Designing a minibinder against a GspF domain protein

The target was a type II secretion system protein GspF domain-containing protein from Chloroflexota, possibly just one domain of it.

Target sequence: MNEQTHAQLVANQIPEFLHLMEVSLRSGYNVSQCLEIAVKDMSGPMTTEVQLVLAEAKAGVPLLQAFDNWLSRCPSLDLDLTVATIHEQMEAGGNLANKFQFVAQVLPKLKRVG

Starting binder sequence: MKKKKKKKRRRRRKRREAEFLKALVLAVKEVALEMVGEEEEEEVEEVSEEALEEIEEAAESDDGGDEEVLRRFQRRIFLRYLRLV

Co-folded model of the target and the binder:
């Protein structure tokens, strides 16, 4: 059948999400603000998932945990690498916008070569 | 006779997967080199050389080449580049 799972539909939206996150971060917004922008500017299942992440954060769940919960709901390579990027940023610091840009540029190569 | 033919197919598949992973490493390396500064370029080269060597060693080993192991390798190598950008 051609019907995609919810996780696959979310994964399809990850490149757009990463681009929007990158641009928002470079404009000076913090991560929570960038997520709110994504909810406003995107549509479909991505907005549902990002709204859940924001709701958990507002309820006091650490943001990293909220991303881990998201990956549990929607396992995919695209989201896995996205969440891993958040983990690396928290451990080593650096430029999160650069990291999101890198992931967005690498993901199509991972799928096209294979 | 069937066992010999099945082993030959497995070796060919394993070689094709190794060549796929090498191409992947080089493609990811190119993206990383575009994003890092000159000081990190040597580290990108080192990560790439180590990854390519590990892929070749796994392709020649009778014990290696499990698809799940190769995917975990792919993710691990990706993260090493990610730490440099």
């Amino acid at each position: 059948m051609n019907e995609q799972t919810h996780a696959q539909l979310v994964a399809n939206q990850i490149p757009e999400f990463l681009h929007l996150m990158e641009v928002s971060l470079r404009s000076g917004y913090n991560v929570s603000q960038c997520l709110e922008i994504a909810v406003k500017d995107m549509s479909g299942p991505m907005t549902t998932e990002v709204q859940l992440v924001l709701a958990e954060a507002k309820a006091g769940v650490p943001l990293l945990q909220a991303f881990d919960n998201w990956l549990s709901r929607c396992p995919s390579l695209d989201l896995d690498l996205t969440v891993a990027t958040i983990h690396e940023q928290m451990e080593a610091g650096g430029n999160l916008a650069n990291k999101f840009q890198f992931v967005a540029q690498v993901l199509p190569k991972l799928k096209r070569v294979g | 006779m069937k066992k010999k033919k099945k082993k030959k197919r497995r070796r060919r598949r394993k070689r094709r997967e190794a060549e796929f992973l090498k191409a992947l490493v080089l493609a990811v390396k190119e993206v990383a080199l575009e994003m890092v500064g000159e000081e990190e370029e040597e580290e990108v080269e080192e990560v790439s050389e180590e990854a390519l060597e590990e892929i070749e060693e796994a392709a020649e080993s009778d014990d290696g080449g499990d698809e799940e192991v190769l995917r975990r390798f792919q993710r691990r190598i990706f993260l090493r580049y990610l730490r440099l950008v």

Every structure and effect described here came from computer prediction, and none was confirmed by experiment.

Under M35Q+L82Y, the predicted interface became far weaker than that of the starting binder, our first parent sequence. Binder M35 had rested against target N98, Q101 and F102, and binder L82 against target T85, E88, K99 and F102. The variant could not be placed on the target with confidence, so we had no new contacts to read. Crowding by tyrosine or the loss of an oily methionine could each have been responsible.

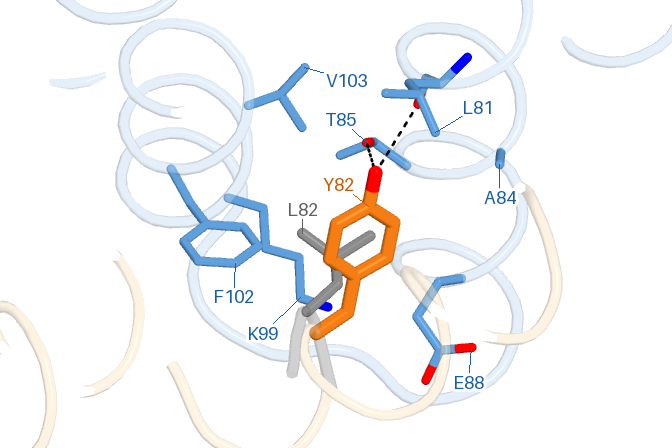
L82Y near target T85, E88, K99 and F102, with the old side chain in gray, the new one in orange and target residues in blue. In every panel, a dashed line is a polar contact in that particular model; the text counts only contacts that most of the models share.

Following L24I+Q74N+V85I, the target was predicted to be bound about as well as by the parent sequence. On the binder, I24 only grazed target K109 and L110, where leucine had leaned on L110, while N74 kept its own contact with L110. Binder I85 added target N98 to K99 and F102. These were conservative substitutions, and we stayed with the starting sequence.

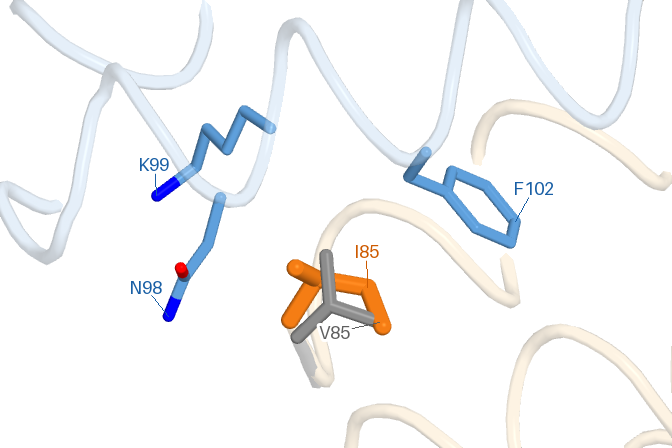
V85I beside target N98, K99 and F102.

With A23S+A27I+E34K, predicted binding held steady. Binder S23 just brushed target V113, and the larger I27 reached target K109, L110 and V113, where alanine had only skimmed K109. But binder K34 put a positive charge near the equally positive K109. A packing gain and a repulsion may have cancelled, or neither may have mattered much.

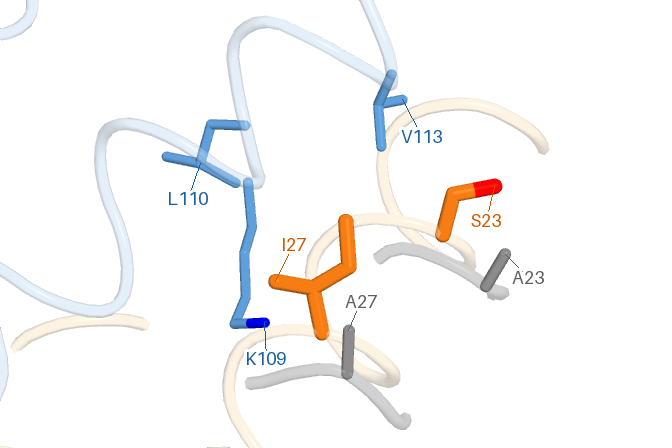
A27I and A23S with target K109, L110 and V113.

Under L24Y+F78L, the modelled interface became neither stronger nor weaker. Binder Y24 met target L110 just as leucine had. In the binder's third helix, F78 had touched target L81, F102, V103 and V106. The smaller L78 kept only F102 and V106, while binder R75 picked up target L81. This hydrophobic patch apparently did not require an aromatic ring.

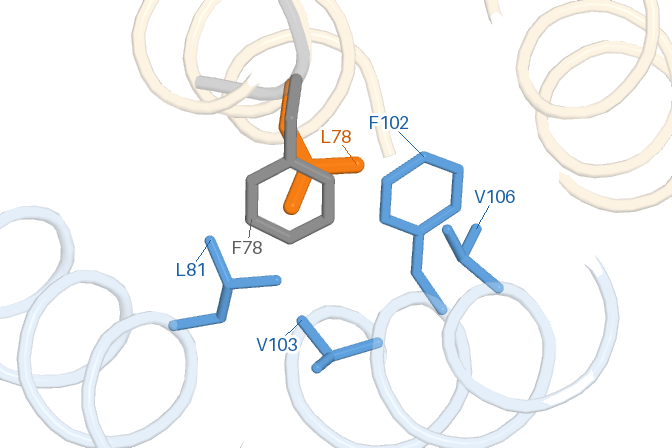
F78L among target L81, F102, V103 and V106.

Following E34I+L82M, the target was expected to be bound about as well as before. Binder position 34 went from a faint touch on target Q105 to no lasting contact. Binder M82, flexible and close to leucine in size, kept the same partners, target T85, E88, K99 and F102. Elsewhere, binder R71 gained a salt bridge to target D80, and binder V85 lost target K99. The parent sequence was unchanged.

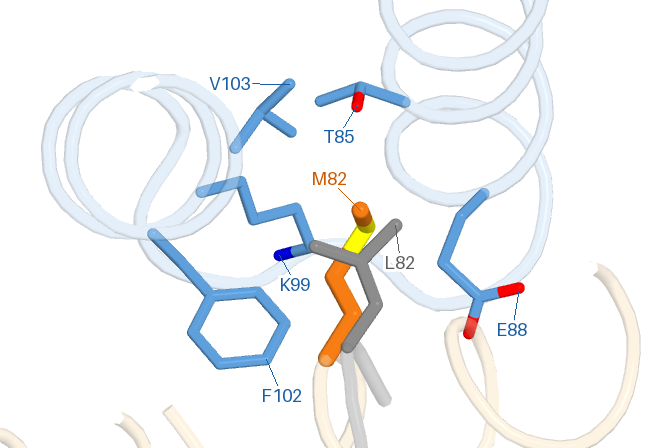
L82M with target T85, E88, K99, F102 and V103.

With F78L+L82V, predicted binding improved greatly, and this variant became the parent sequence. Binder L78 now lay against target L81, V106 and L110, giving up F102 and V103. Binder V82 let go of target E88, kept T85, K99 and F102, and made a backbone hydrogen bond to K99. Farther along, binder F20 and L70 reached target K111, and binder E67 reached target V113.

Why might trimming side chains help? These two sit one helical turn apart, and shrinking both may have let the helix settle more snugly. Recall that F78L had been neutral alongside L24Y. That points toward valine or the pairing, but L82V was never tested alone.

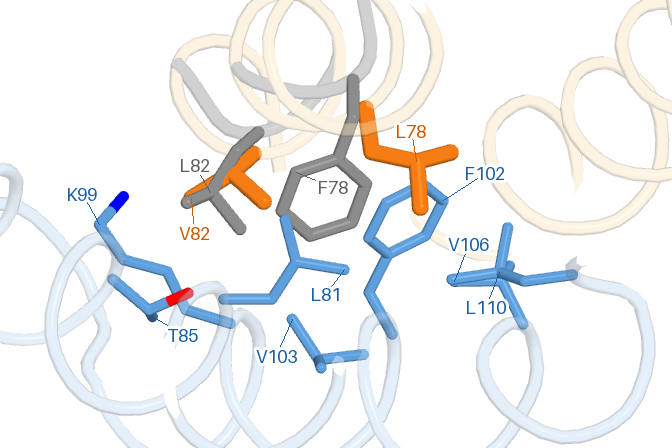
L82V and F78L with target L81, T85, K99, F102, V106 and L110.

Under V31I+G65A, the computed interface was about as strong as that of the new parent sequence. Binder I31 kept target F102 and Q105 and traded V106 for K109, so the extra carbon seemed to shift the packing without improving it. Binder position 65, in a loop, stayed clear of the target, and binder V82 gained a contact with target E88.

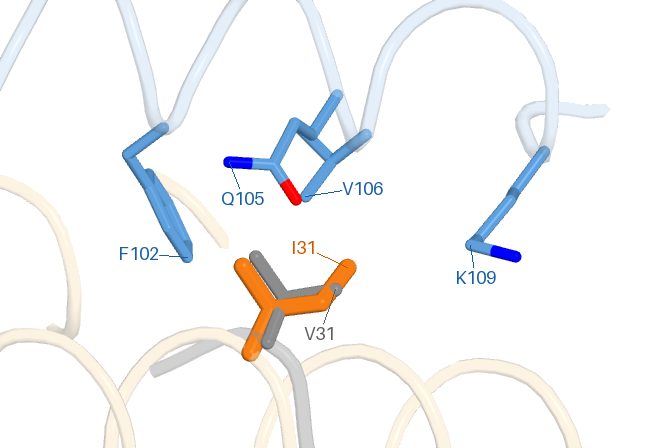
V31I beside target F102, Q105, V106 and K109.

Following F20H+L24G+R83P, the target was predicted to be bound far worse, and the binder shifted its pose. Binder H20 moved from target L110 and K111 to V113 and G114. Binder G24 only grazed target L110 and V113, where leucine had covered K109 and L110. Binder P83 lost the salt bridge that arginine had made with target E88. Glycine and proline also tend to destabilize helices, so there were several plausible causes that we could not separate.

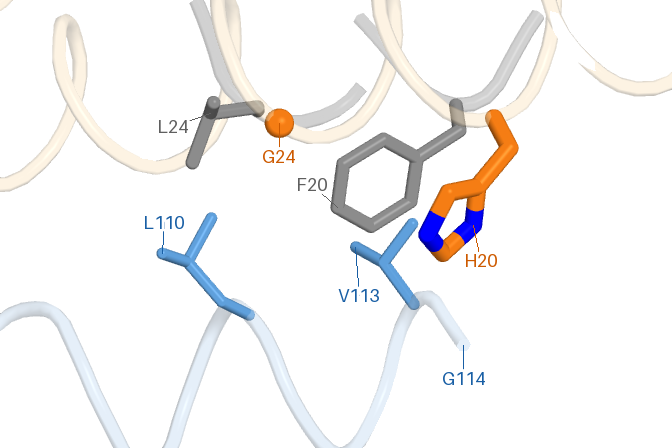
F20H and L24G near target L110, V113 and G114, with the old binder laid onto the new pose.

With F20M+V31I, modelled binding stayed level. Binder M20 held target K111 but released L110, and binder I31 again exchanged target V106 for K109. Binder E67, L70 and Q74 also lost contacts with target V113, K111 and L110, respectively. That so little changed overall suggests this end of the target contributed only modestly.

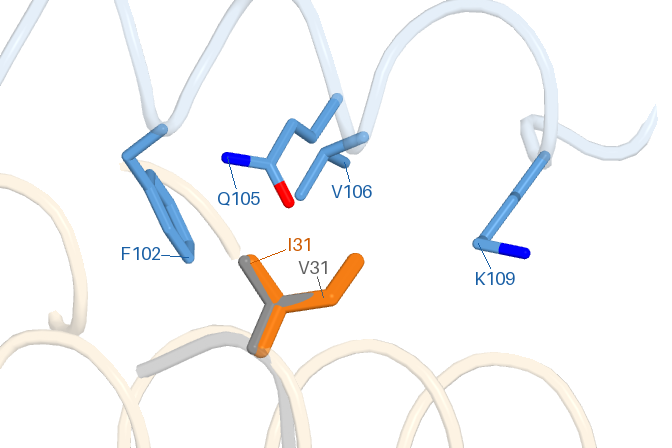
V31I with target F102, Q105, V106 and K109.

Under K3H+G65A, the predicted interface neither strengthened nor weakened. Neither binder position engaged the target, before or after. Even so, binder E67 and L70 lost target V113 and K111, and binder R71 lost its salt bridge to target D80. Notice that such contacts could come and go without any mutation at the interface.

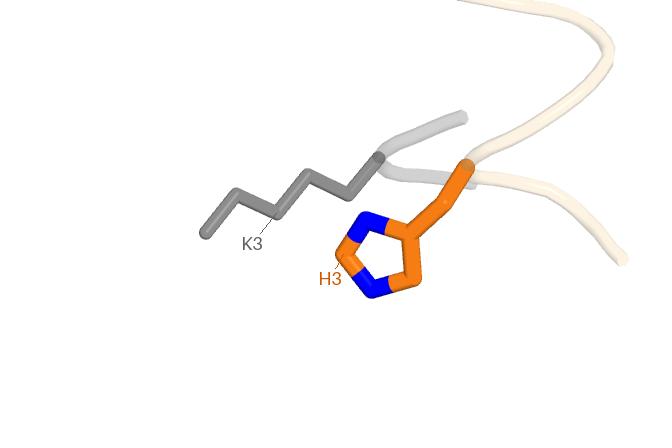
K3H, with no target residue close enough to be drawn.

Following A23V+V31I, the target was expected to be bound as well as by the parent sequence. Binder position 23 made no lasting contact as either alanine or valine. Binder I31 once more touched target F102, Q105 and K109 and dropped V106. Isoleucine looked like an even substitute here, and we kept the parent sequence.

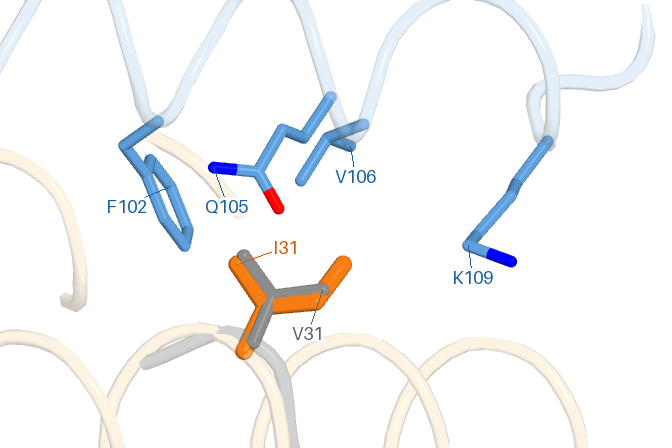
V31I next to target F102, Q105, V106 and K109.

With V31Y+Q74Y, predicted binding weakened. Binder Y31 gained a hydrogen bond to target Q101 and kept F102 and Q105, but lost V106. Binder Y74 touched target L77 and L110, but gave up glutamine's hydrogen bond to the backbone of target K111. Binder F20, A27 and E67 lost contacts too. One or both rings may have been too bulky for the space between the proteins, and the new hydrogen bond did not make up for the changes.

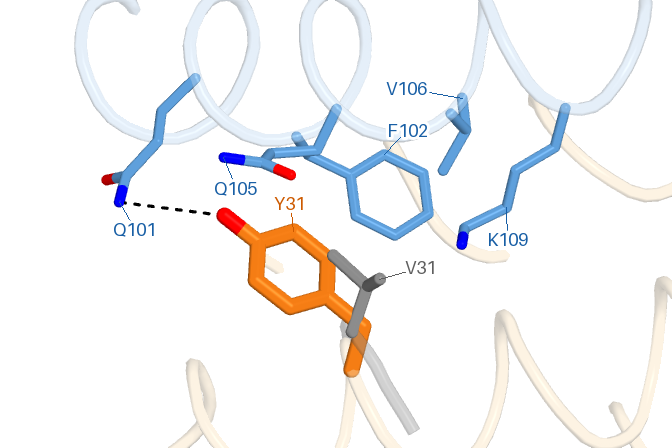
V31Y among target Q101, F102, Q105, V106 and K109.

Under A32V+E67D, the modelled interface kept about the same strength. Binder V32 made fuller contact with target F102 than alanine had, while its neighbor V31 lost target V106, perhaps an even trade. Binder D67 preserved both the negative charge and the contact with target V113.

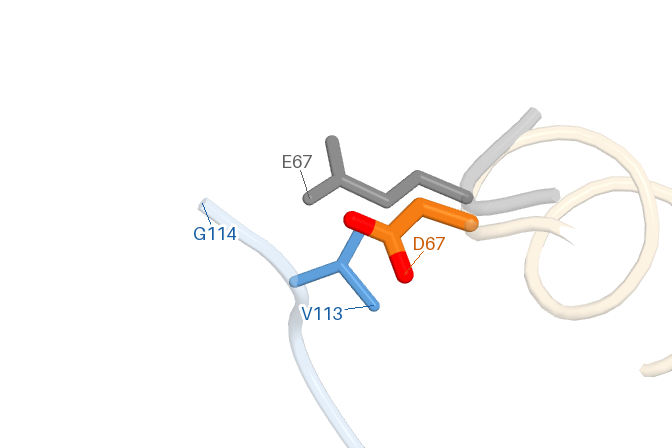
E67D near target V113 and G114.

Following E67M+Q74E+L79E, the target was predicted to be bound worse than by the parent sequence. Binder M67 lost target V113. Binder E74 kept target L110 but exchanged its hydrogen bond to the K111 backbone for a salt bridge with R112, which binder E17 also paired with. Binder E79 kept target A84 but lost L81. One possible cost was replacing a leucine with a charge beside that hydrophobic patch. Whatever the cause, new salt bridges did not rescue the variant.

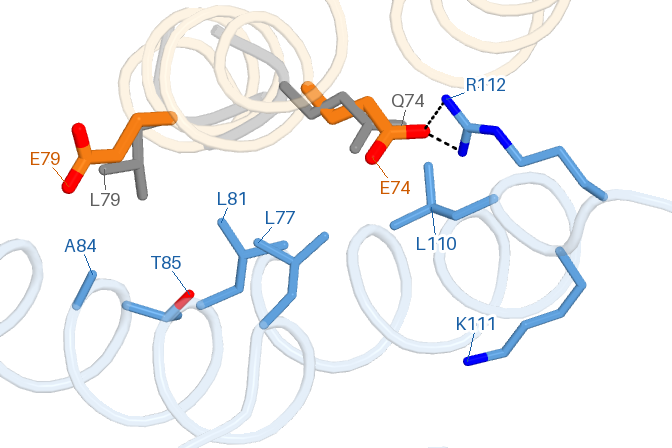
Q74E and L79E with target L81, A84, L110, K111 and R112.

With A27Q+V82N, computed binding held steady. Binder Q27 lay against target K109, as alanine had. Binder N82 retained target K99 and F102 and the backbone hydrogen bond to K99, and it replaced valine's packing against target T85 with a hydrogen bond. So a compact polar residue could apparently serve here, perhaps because it found a partner.

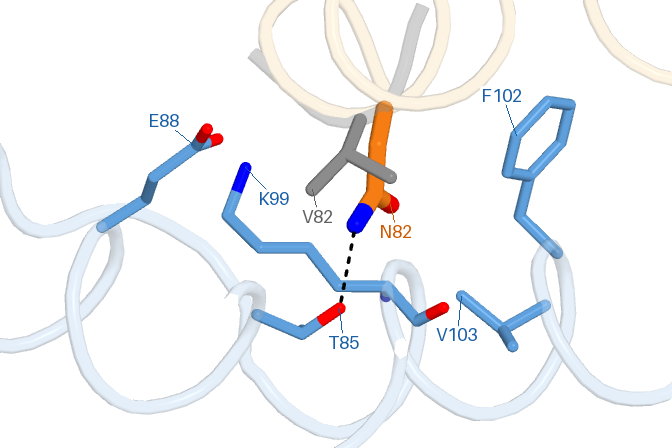
V82N with target T85, E88, K99, F102 and V103.

Under F20Q+V31F+V85E, the predicted interface became far weaker. Binder Q20 left target L110 and K111 and merely brushed V113. Binder F31 kept target F102 and Q105 but lost V106. At the binder's tip, E85 stayed near target N98 and K99, moved its backbone hydrogen bond from the former to the latter, and lost F102. A ring at position 31 had again accompanied a setback, although losing hydrophobic side chains at 20 and 85 could have mattered as much.

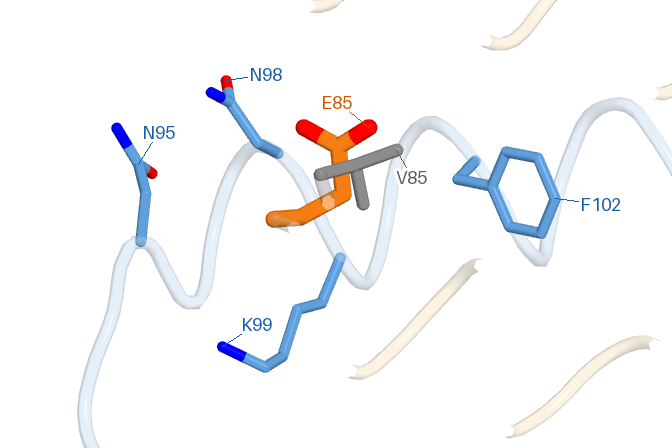
V85E beside target N95, N98, K99 and F102.

Following E67R+V82T, the target was expected to be bound worse. Binder R67 lost target V113. Binder T82 kept only target F102, losing T85, K99 and the backbone hydrogen bond. Threonine is nearly the shape of valine, but unlike asparagine it showed no hydrogen bond to the target that might repay its polarity. That was only one possible explanation, since the charge at position 67 was reversed at the same time.

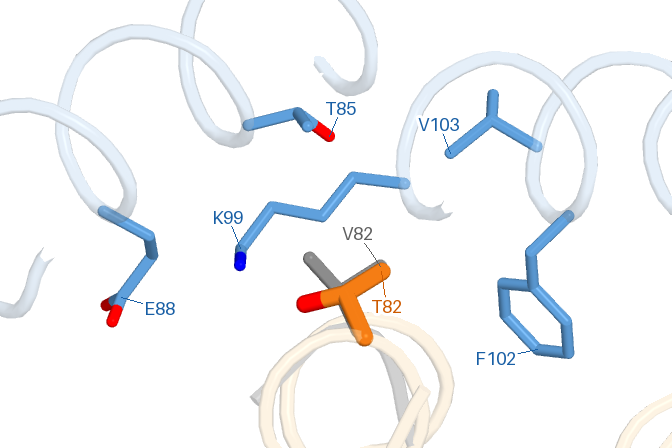
V82T with target T85, E88, K99, F102 and V103.

With F20M+V28G+L52Q, predicted binding improved, and this variant became the parent sequence. Binder M20 no longer held target L110 or K111, and binder G28 only skimmed target F102 and V106, which valine had pressed against. Binder position 52, in the second helix, remained off the interface.

The gains came elsewhere. Binder E30 formed a salt bridge with target K109, binder V31 also reached K109, and binder R71 settled against target D80, while binder L24, E67 and L70 lost contacts. Removing the valine may have let the first helix reseat itself, but the mutated residues' own contacts did not explain the improvement, and no variant isolated V28G.

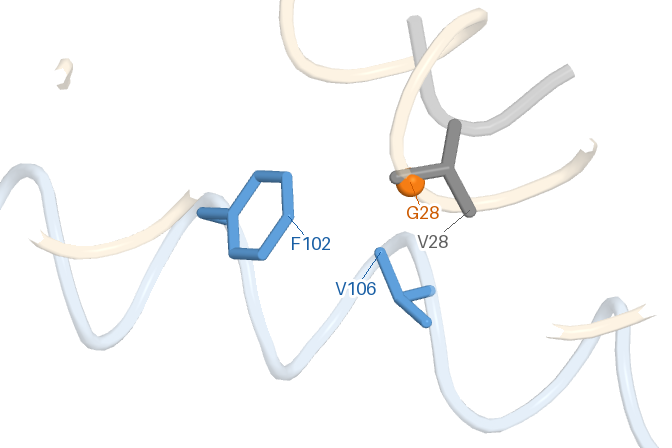
V28G facing target F102 and V106.

Under A23V+V31I+G64A, the modelled interface became neither stronger nor weaker. Binder V23 firmed up a faint contact with target L110, and binder I31 touched the same residues as valine, target F102, Q105, V106 and K109. Binder position 64, in a loop, stayed away from the target. The added bulk brought no evident benefit, so these mutations were not kept.

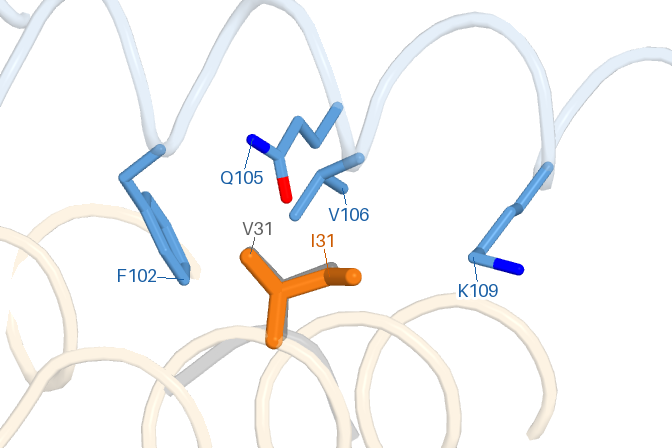
V31I against target F102, Q105, V106 and K109.

The best design overall therefore carried F20M+V28G+L52Q+F78L+L82V. It was predicted to bind far better than the starting sequence, with a confidently modelled interface.

Final binder sequence: MKKKKKKKRRRRRKRREAEMLKALVLAGKEVALEMVGEEEEEEVEEVSEEAQEEIEEAAESDDGGDEEVLRRFQRRILLRYVRLV

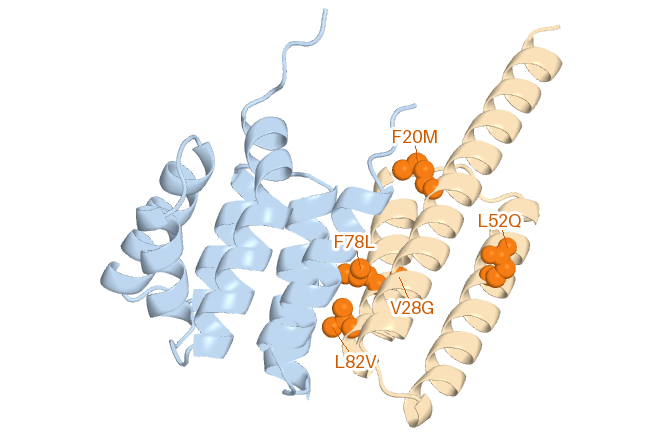
The whole final complex, with the target in pale blue, the binder in pale orange and side chains that differ from the start as orange spheres.

So what did this target want from a binder? The predictions favored modest hydrophobic side chains gathered around target F102 and its neighbors L81 and V106. From the binder's first helix, they favored valine or isoleucine at 31, with methionine retained at 35, and position 28 could be as small as glycine. From the third helix, they favored leucine at 78 paired with valine at 82, with asparagine a tolerated alternative at 82. Binder Y81 and V85 completed the cover over F102, and binder L24 and L79 met target L110 and A84, respectively.

Around that center, the favored design placed complementary charges: binder R71 and R75 against target D80, binder R83 against target E88, and binder E30 against target K109. Contacts with target K111 and V113 appeared dispensable.

The predictions disfavored variants with aromatic rings at binder positions 31, 74 or 82, glutamate at 74, 79 or 85, or threonine at 82. The same went for glutamine at 35, histidine or glutamine at 20, glycine at 24, proline at 83, and methionine or arginine at 67. Each of these came with other mutations, so the warnings apply most firmly to the combinations. Overall, the predictions favored a close fit with smaller side chains over added bulk.